The target is the pyruvate dehydrogenase complex repressor from Pseudomonadota.

Target sequence: MQFETINPPKVSDVIVSQIEQLILDGVLKPGERLLPERELAQELNVSRPSLREAITTLKSRGLLRSSRGGRHYVVDIIAPALTDPLVELLKNHPKTMFDVLELRHALEEVAAYFAALRATEADREILRCRFAELEEIQHGGRDPQHDAMVDANFHLAIADASHNVALIHVMRSLFSLLLGNICRSLERLYTRESSYVIVHSQHEAILQAVLERNPETARQAAHVHLAFVETTLRELDEETSRQERSQSRLRNLPDLEASPSP

Starting nanobody, with both chains numbered sequentially: QVQLVESGGGLVQAGGTLKLSCAASGSLAGFKLLAWYRQAPGKQRELVASIFRSGFAKYADSVKGRFTISKDNAENTLYLRMNSLKPEDTAVYYCKAIRVDATDADDYWGQGTQVTVSS

Predicted structure:
Amino acid sequence: MQFETINPPKVSDVIVSQIEQLILDGVLKPGERLLPERELAQELNVSRPSLREAITTLKSRGLLRSSRGGRHYVVDIIAPALTDPLVELLKNHPKTMFDVLELRHALEEVAAYFAALRATEADREILRCRFAELEEIQHGGRDPQHDAMVDANFHLAIADASHNVALIHVMRSLFSLLLGNICRSLERLYTRESSYVIVHSQHEAILQAVLERNPETARQAAHVHLAFVETTLRELDEETSRQERSQSRLRNLPDLEASPSP
Amino acid sequence: QVQLVESGGGLVQAGGTLKLSCAASGSLAGFKLLAWYRQAPGKQRELVASIFRSGFAKYADSVKGRFTISKDNAENTLYLRMNSLKPEDTAVYYCKAIRVDATDADDYWGQGTQVTVSS
């Protein structure tokens, strides 16, 4: 009688599978730097050679890359496709902000819907923390880049709570590329106290719908928010254009006072 | 429409304490933001403190650490407790409430209460 061979998985294959799952689950985010190899091997309780073999495999699959300092990063697979021709095109055209808002609008409705269905209690706690950070944003925005990061973190936490792997990766890649557009949008919106208070109320409405597990209410709250942002930014653009034309006319007004003749 | 009535103002010596109240004719729970503003003679009205419906409070730099905003939804009253008062705090203090309906905001103001801080 002949026994069958027992072939346990290699330690490096287990490490590869674990890191791949962390990437899929959004625990390891695009662009995120891993611990140094020695520390990571200690955390995983594996040998450094097994970890190096796993990292080599993950690099060959295009999921990690190394920097000059020897640190390893999670590759942002979506960002290169958006970065080369599209980002340059979007930067050079005055309406790119509204095209970005339309894309965010569609994705964030879906994210809110599924977050209301699927959020775990840990997700709900993270969402409460991200909303608390939003409440610290001041009217008139003294630090628009920080404010944009805080806003993005709230919306990305909703995407995380959706537990849709494809949606999570797309939204993280998109927000990392478009942070500057978000910054300009918030800076402009927060010039008005009314818009600042309305946007805060809309963020709160999205949060409450997700916490109450009301998916259609969450989707609709996200819709109301993104539609308001687009409409308000269009109105601010129209007001700015009218002001600039009137100021141009004023600066070009002929001198009506008579000059003394020589 | 909601009416706001301030009270608790008066004359106080520098270093003293006052507590301002703003009674609402209706529920405070429906307002997104409640705030205290002040206007000194010859100056523009300025924000002193605000509180969101959630209870998160913000303060002007000039009053931070000395003033505390709070609300009592059961009593429909907004408060401003003012400690360590200075002559430059002399002003008319106004209560403000902002109601938000999805995409619109409505502002409500009280008539004000005088605070005078003597040196």

The structures and binding effects described here may be plausible, but all were computed and none measured.

The first variant put phenylalanine in place of Leu33, in the binder's CDR1. Predicted binding was much stronger. Both side chains rested against Val197 on a target helix, so the gain probably came from a broad aromatic ring covering that nonpolar spot more fully. This variant became the running best.

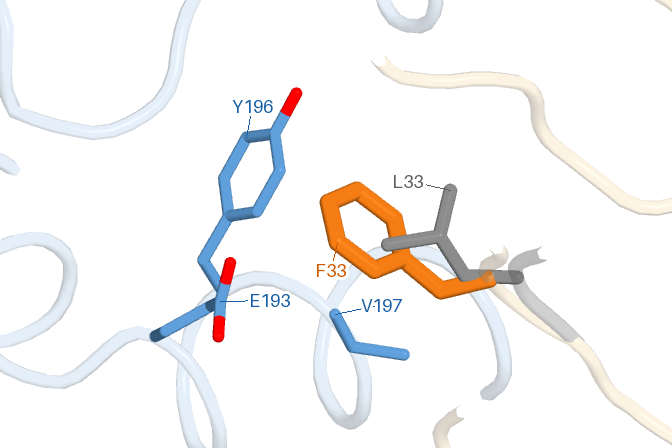
Phenylalanine in place of Leu33 near target Glu193, Tyr196 and Val197, with the old side chain gray, the new one orange and target residues blue. Each close-up shows one of several predicted models, with close polar atoms joined by dashes; the description keeps to bonds found in a majority of the models.

Methionine in place of Lys58, in CDR2, sharply decreased predicted affinity. The lysine had lain against the target's Glu136 and hydrogen-bonded to its Tyr196 and to the backbone of Glu135 and Ile137. Methionine met only Gln138. It has similar reach but no amino group to donate hydrogen bonds, which likely explains the loss. Lys58 stayed.

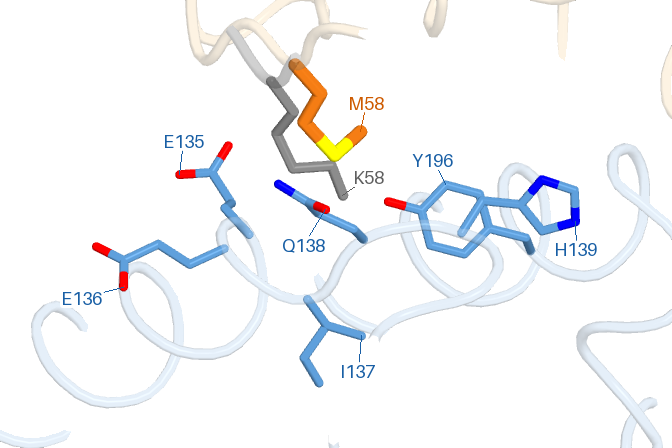
Methionine in place of Lys58, with target Glu135 through His139 and Tyr196.

With tryptophan in place of Phe52, also in CDR2, the design ranked higher. Phenylalanine had contacted the target's Tyr196 and His200. Tryptophan kept these, extended to Glu135 and Val197, and hydrogen-bonded to the Glu135 backbone. Its larger ring and NH donor apparently outweighed the loss of hydrogen bonds from binder Lys32 to target Ser201 and from binder Lys58 to the Ile137 backbone. Trp52 joined Phe33 in the running best.

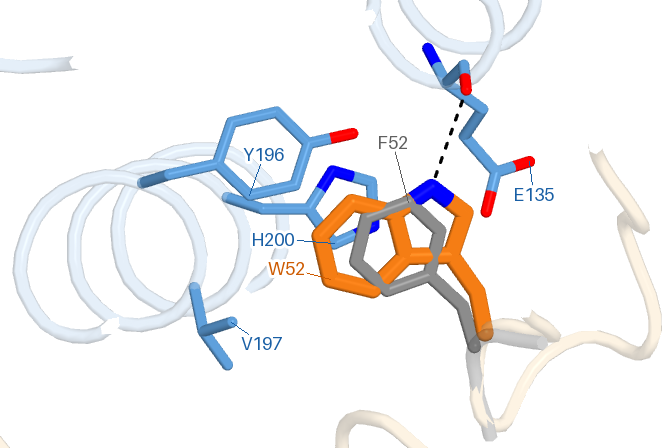
Tryptophan in place of Phe52, with target Glu135, Tyr196, Val197 and His200.

Histidine in place of Ala102, in CDR3, was predicted to be very harmful. The alanine's backbone had hydrogen-bonded to target Gln202, whereas histidine only grazed Gln202 and Ile198. Binder Lys58 also lost touch with target Ile137. A bulkier side chain may have shifted the loop out of bonding position, and alanine was retained.

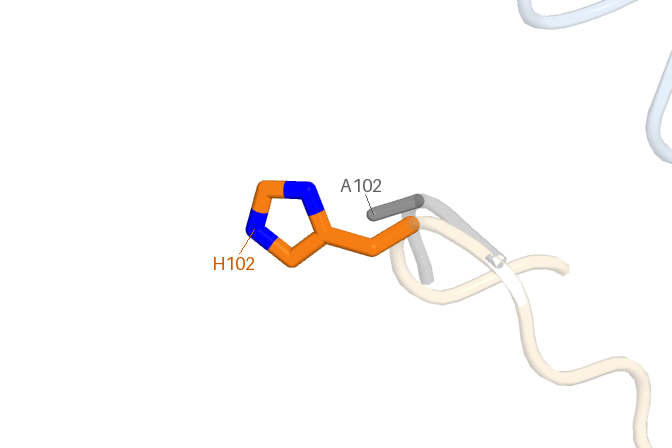
Histidine in place of Ala102, with no target residue near enough to draw.

Next came glutamate in place of Phe33 in CDR1, and predicted binding was far weaker. The complex could not be modelled reliably, so the new contacts are unknown. Replacing the ring against target Val197 with a carboxylate would plausibly sacrifice nonpolar contact and bring negative charge toward the target's Glu193. The running best kept Phe33.

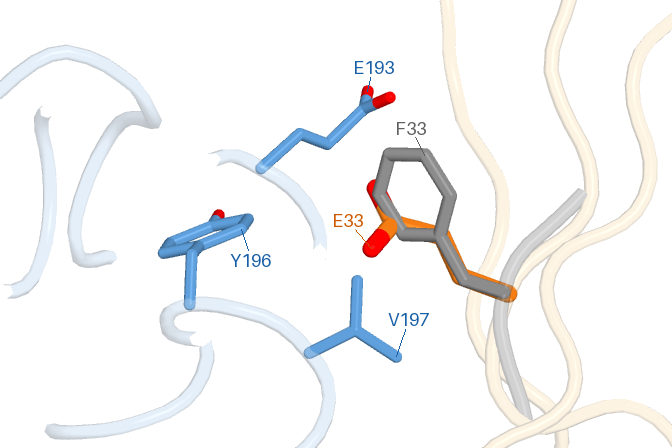
Glutamate in place of Phe33, overlaid on the earlier design's pose, with target Glu193, Tyr196 and Val197.

One variant combined proline in place of Phe33 in CDR1 with asparagine in place of Lys58 in CDR2. It ranked far lower and had no dependable binding pose. Proline removes the ring from target Val197 and constrains the backbone, while asparagine may be too short to reach target Tyr196 and the Glu135 backbone. Either could have been responsible, and neither was kept.

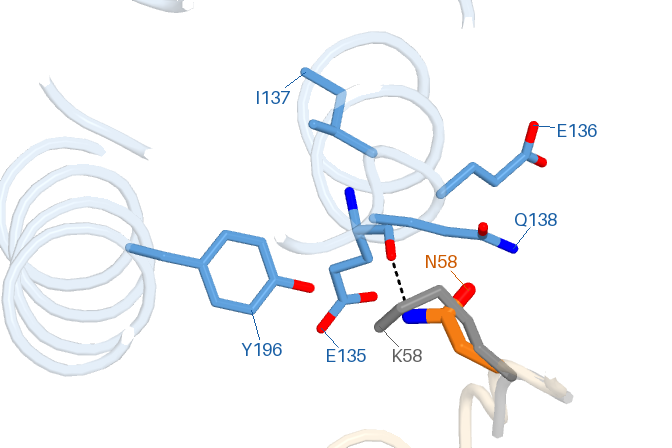
Asparagine in place of Lys58, with target Glu135 through Gln138 and Tyr196.

Lysine in place of Trp52 in CDR2 caused a steep decrease in predicted affinity. The binder's placement became uncertain. Although lysine can donate hydrogen bonds, its thin, flexible chain probably could not replace a flat ring spanning the target's Glu135, Tyr196, Val197 and His200. Tryptophan remained.

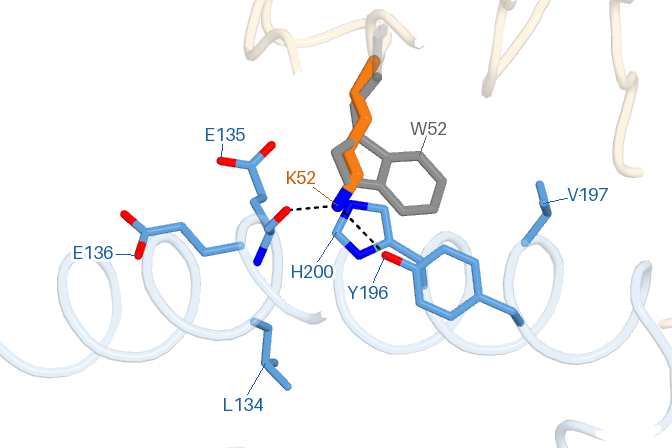
Lysine in place of Trp52, with target Leu134 through Glu136, Tyr196, Val197 and His200.

Two CDR3 substitutions followed, serine in place of Lys96 and tyrosine in place of Val100. Together they were predicted to be very harmful, and no trustworthy pose emerged. Serine cannot preserve the lysine's salt bridge with target Glu193, and tyrosine may crowd the space valine occupied against target Val197, Ile198 and Ser201. Their effects could not be separated, and both were dropped.

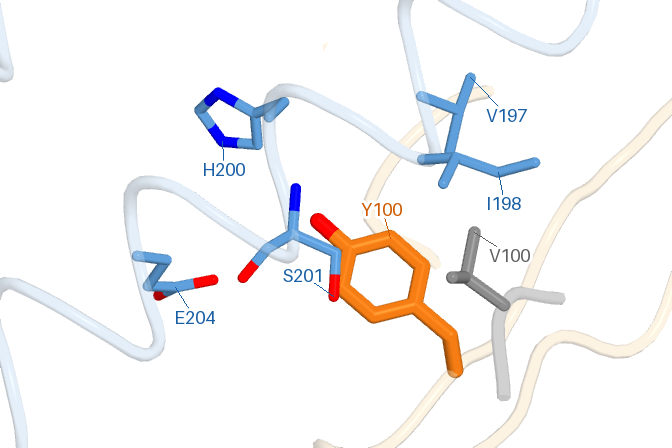
Tyrosine in place of Val100, with target Val197, Ile198, His200, Ser201 and Glu204.

Glutamate in place of Lys32 in CDR1 was paired with threonine in place of Asp104 in CDR3. Predicted binding was stronger. Lys32 had formed a salt bridge with target Glu204. Glutamate still met Ser201 and added contact with Val197, but put a like charge near Glu204. Residue 104 only brushed target Ile198 before and after, and binder Lys58 lost contact with target Ile137. These contacts do not explain the gain, and neither substitution can be credited alone. Both entered the running best.

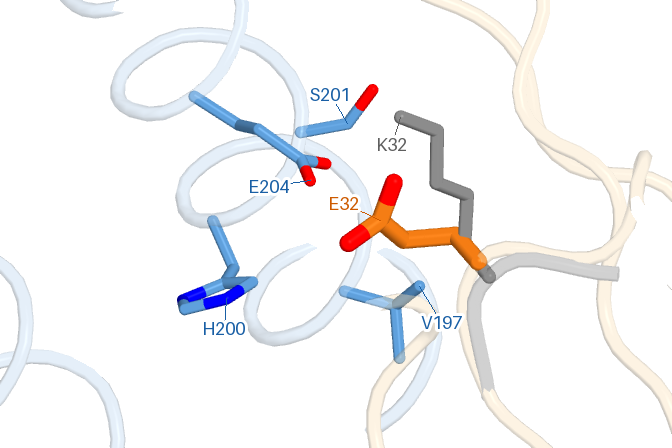
Glutamate in place of Lys32, with target Val197, His200, Ser201 and Glu204.

With leucine in place of Ala105 in CDR3, the design ranked much lower. Leucine kept alanine's contact with target Ile198 and reached Ser194 too, but binder Ile98 lost contact with target Glu193, and binder Asp107 no longer sat near that like charge. The extra bulk may have displaced the loop, so a new contact need not mean a better fit. Ala105 stayed.

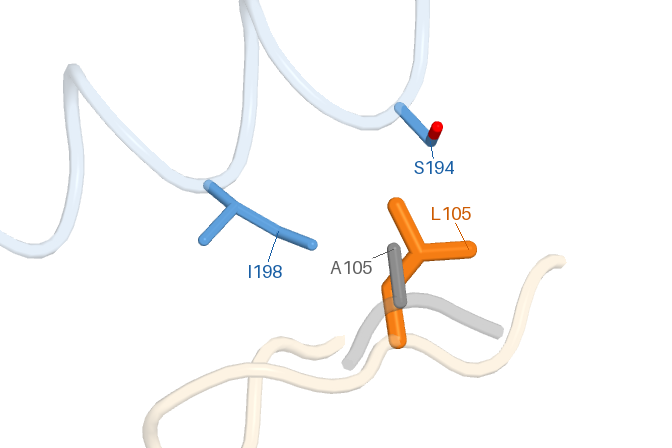
Leucine in place of Ala105, with target Ser194 and Ile198.

Isoleucine in place of Trp52 in CDR2, together with methionine in place of Ile98 in CDR3, greatly decreased predicted affinity. Of tryptophan's target partners, isoleucine kept only His200, losing the Glu135 hydrogen bond. Methionine still touched target Val197 but exchanged Glu193 for Ser194. Binder Phe33 gained contact with Glu193, while binder Glu32 came away from the target. The missing ring is a plausible cause, though methionine may have contributed. Neither was adopted.

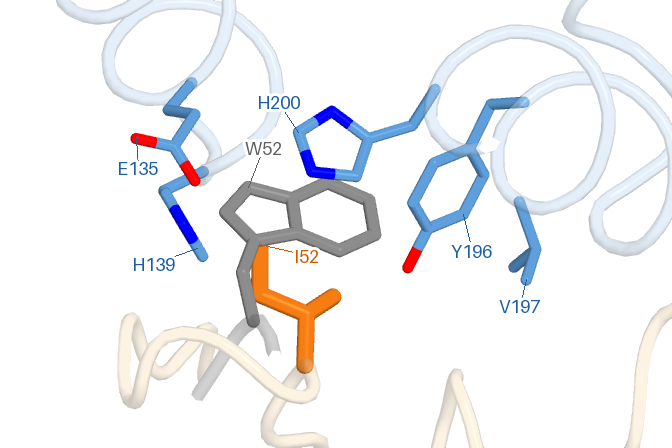
Isoleucine in place of Trp52, with target Glu135, His139, Tyr196, Val197 and His200.

Leucine in place of Ile98 in CDR3 made predicted binding much weaker. Isoleucine had nestled against the target's Glu193 and Val197, while the leucine variant could not be positioned with confidence. The two residues are equal in size and similarly nonpolar, suggesting that isoleucine's branch next to the backbone matters for fit or loop shape. Ile98 was kept.

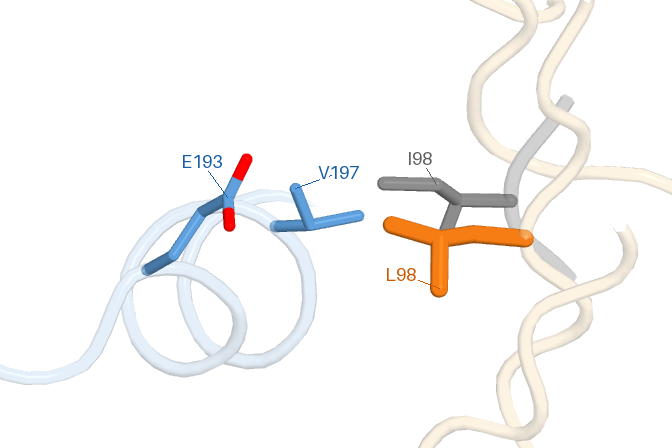
Leucine in place of Ile98, with target Glu193 and Val197.

Serine in place of Phe56, in CDR2, was predicted to be harmless, with about the same rank. The ring had lain across target Glu135 and Glu136, and serine reached only Glu135. Elsewhere, binder Glu32 gained a hydrogen bond to target His200, and binder Arg53 a salt bridge with target Glu204. Either these compensated or the ring added little beside two charged residues. Without a clear gain, the running best retained Phe56.

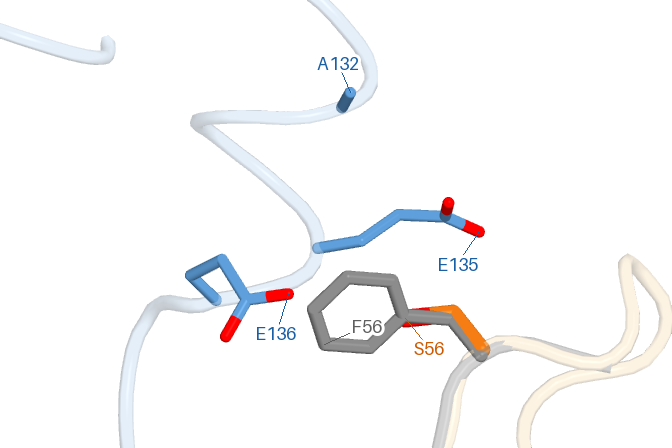
Serine in place of Phe56, with target Ala132, Glu135 and Glu136.

Predicted affinity decreased markedly with alanine in place of Ser54 in CDR2. Serine had hydrogen-bonded to target Glu135, which alanine hardly reached, and a new contact between binder Lys58 and target Gln138 did not make up the difference. Since alanine differs only by lacking the hydroxyl, that hydrogen bond appears important. Serine remained.

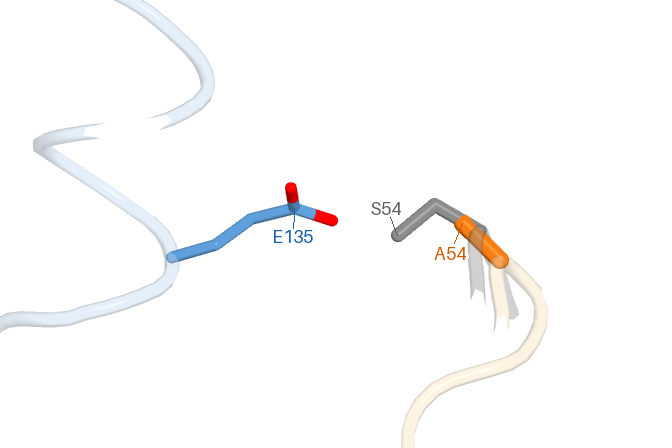
Alanine in place of Ser54, with target Glu135.

Phenylalanine in place of Ile98 in CDR3 ranked far lower. No reliable pose was obtained to compare with isoleucine's fit against target Glu193 and Val197. As with leucine, nonpolar character was not enough, which again suggests a need for isoleucine's shape. The substitution was discarded.

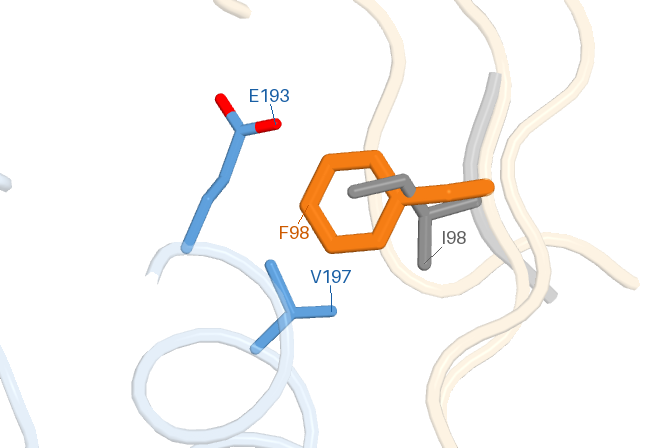
Phenylalanine in place of Ile98, overlaid on the earlier design's pose, with target Glu193 and Val197.

Tyrosine in place of Phe33 in CDR1 left predicted binding essentially unchanged. It leaned on target Val197 as phenylalanine had, and binder Lys58 picked up contact with target Gln138. The ring seems to be what counts here, with the hydroxyl tolerated but offering no evident benefit. Phe33 stayed in the running best.

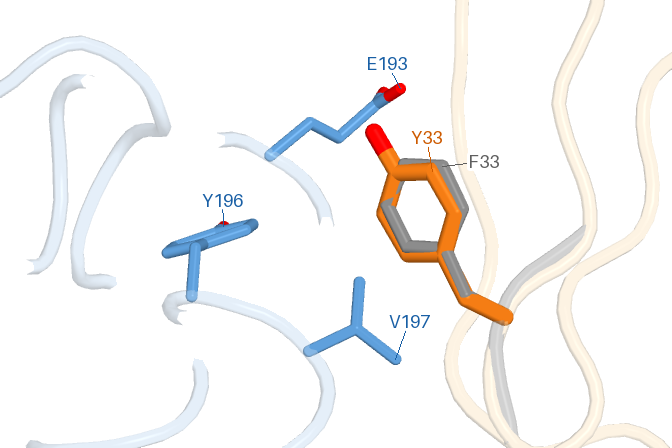
Tyrosine in place of Phe33, with target Glu193, Tyr196 and Val197.

Threonine in place of Ser54 in CDR2, combined with phenylalanine in place of Ile98 in CDR3, was predicted to be very harmful. With the pose uncertain, it is unknown whether threonine preserved the hydrogen bond to target Glu135. Phe98 alone had already lowered the ranking greatly, so this result says little about threonine. Neither was carried forward.

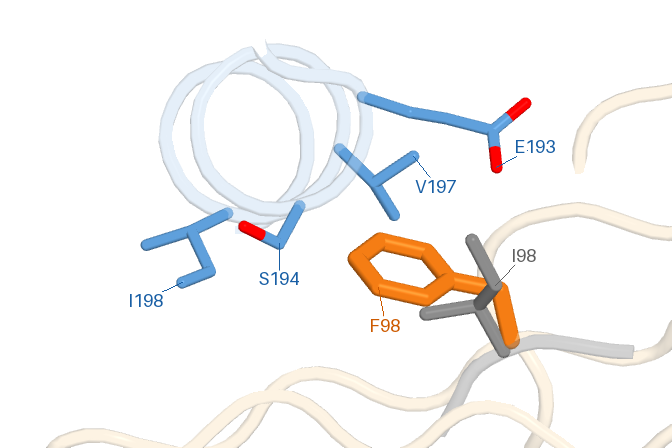
Phenylalanine in place of Ile98, overlaid on the earlier design's pose, with target Glu193, Ser194, Val197 and Ile198.

The best design overall carried Glu32, Phe33, Trp52 and Thr104. It ranked far higher than the starting nanobody, and its interface was predicted with confidence.

Final sequence: QVQLVESGGGLVQAGGTLKLSCAASGSLAGFEFLAWYRQAPGKQRELVASIWRSGFAKYADSVKGRFTISKDNAENTLYLRMNSLKPEDTAVYYCKAIRVDATTADDYWGQGTQVTVSS

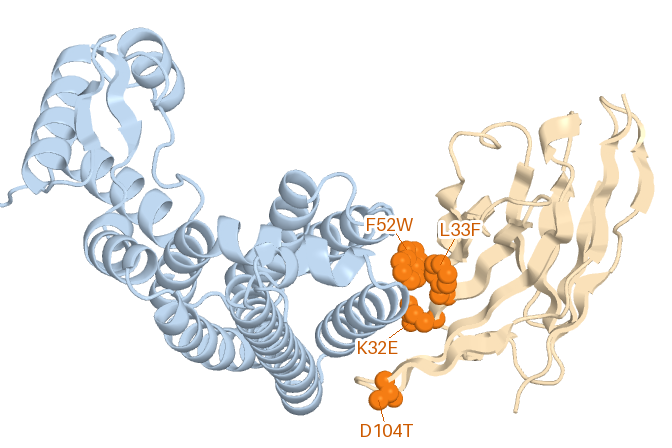
The whole final complex, with the target pale blue, the binder pale orange and side chains that differ from the start as orange spheres.

Against this target, the predictions favor well-fitted nonpolar cover around Val197. The binder supplies it with phenylalanine or tyrosine at 33, isoleucine at 98, and tryptophan at 52, which also reaches target Tyr196 and His200. They also favor hydrogen-bond donors around target Glu135: serine at binder position 54, lysine at 58 and the Trp52 ring NH. Small alanines suit binder positions 102 and 105, near target Gln202 and Ile198.

Binder Lys96 and framework Tyr37, both bonded to target Glu193, seem worth preserving along with Val100, though none was changed alone. Position 56 tolerated serine, and Glu32 and Thr104 are supported only as a pair. The predictions argue against losing the rings at 33 or 52, removing the donors at 54 or 58, enlarging 102 or 105, and treating other nonpolar residues as equivalents of Ile98.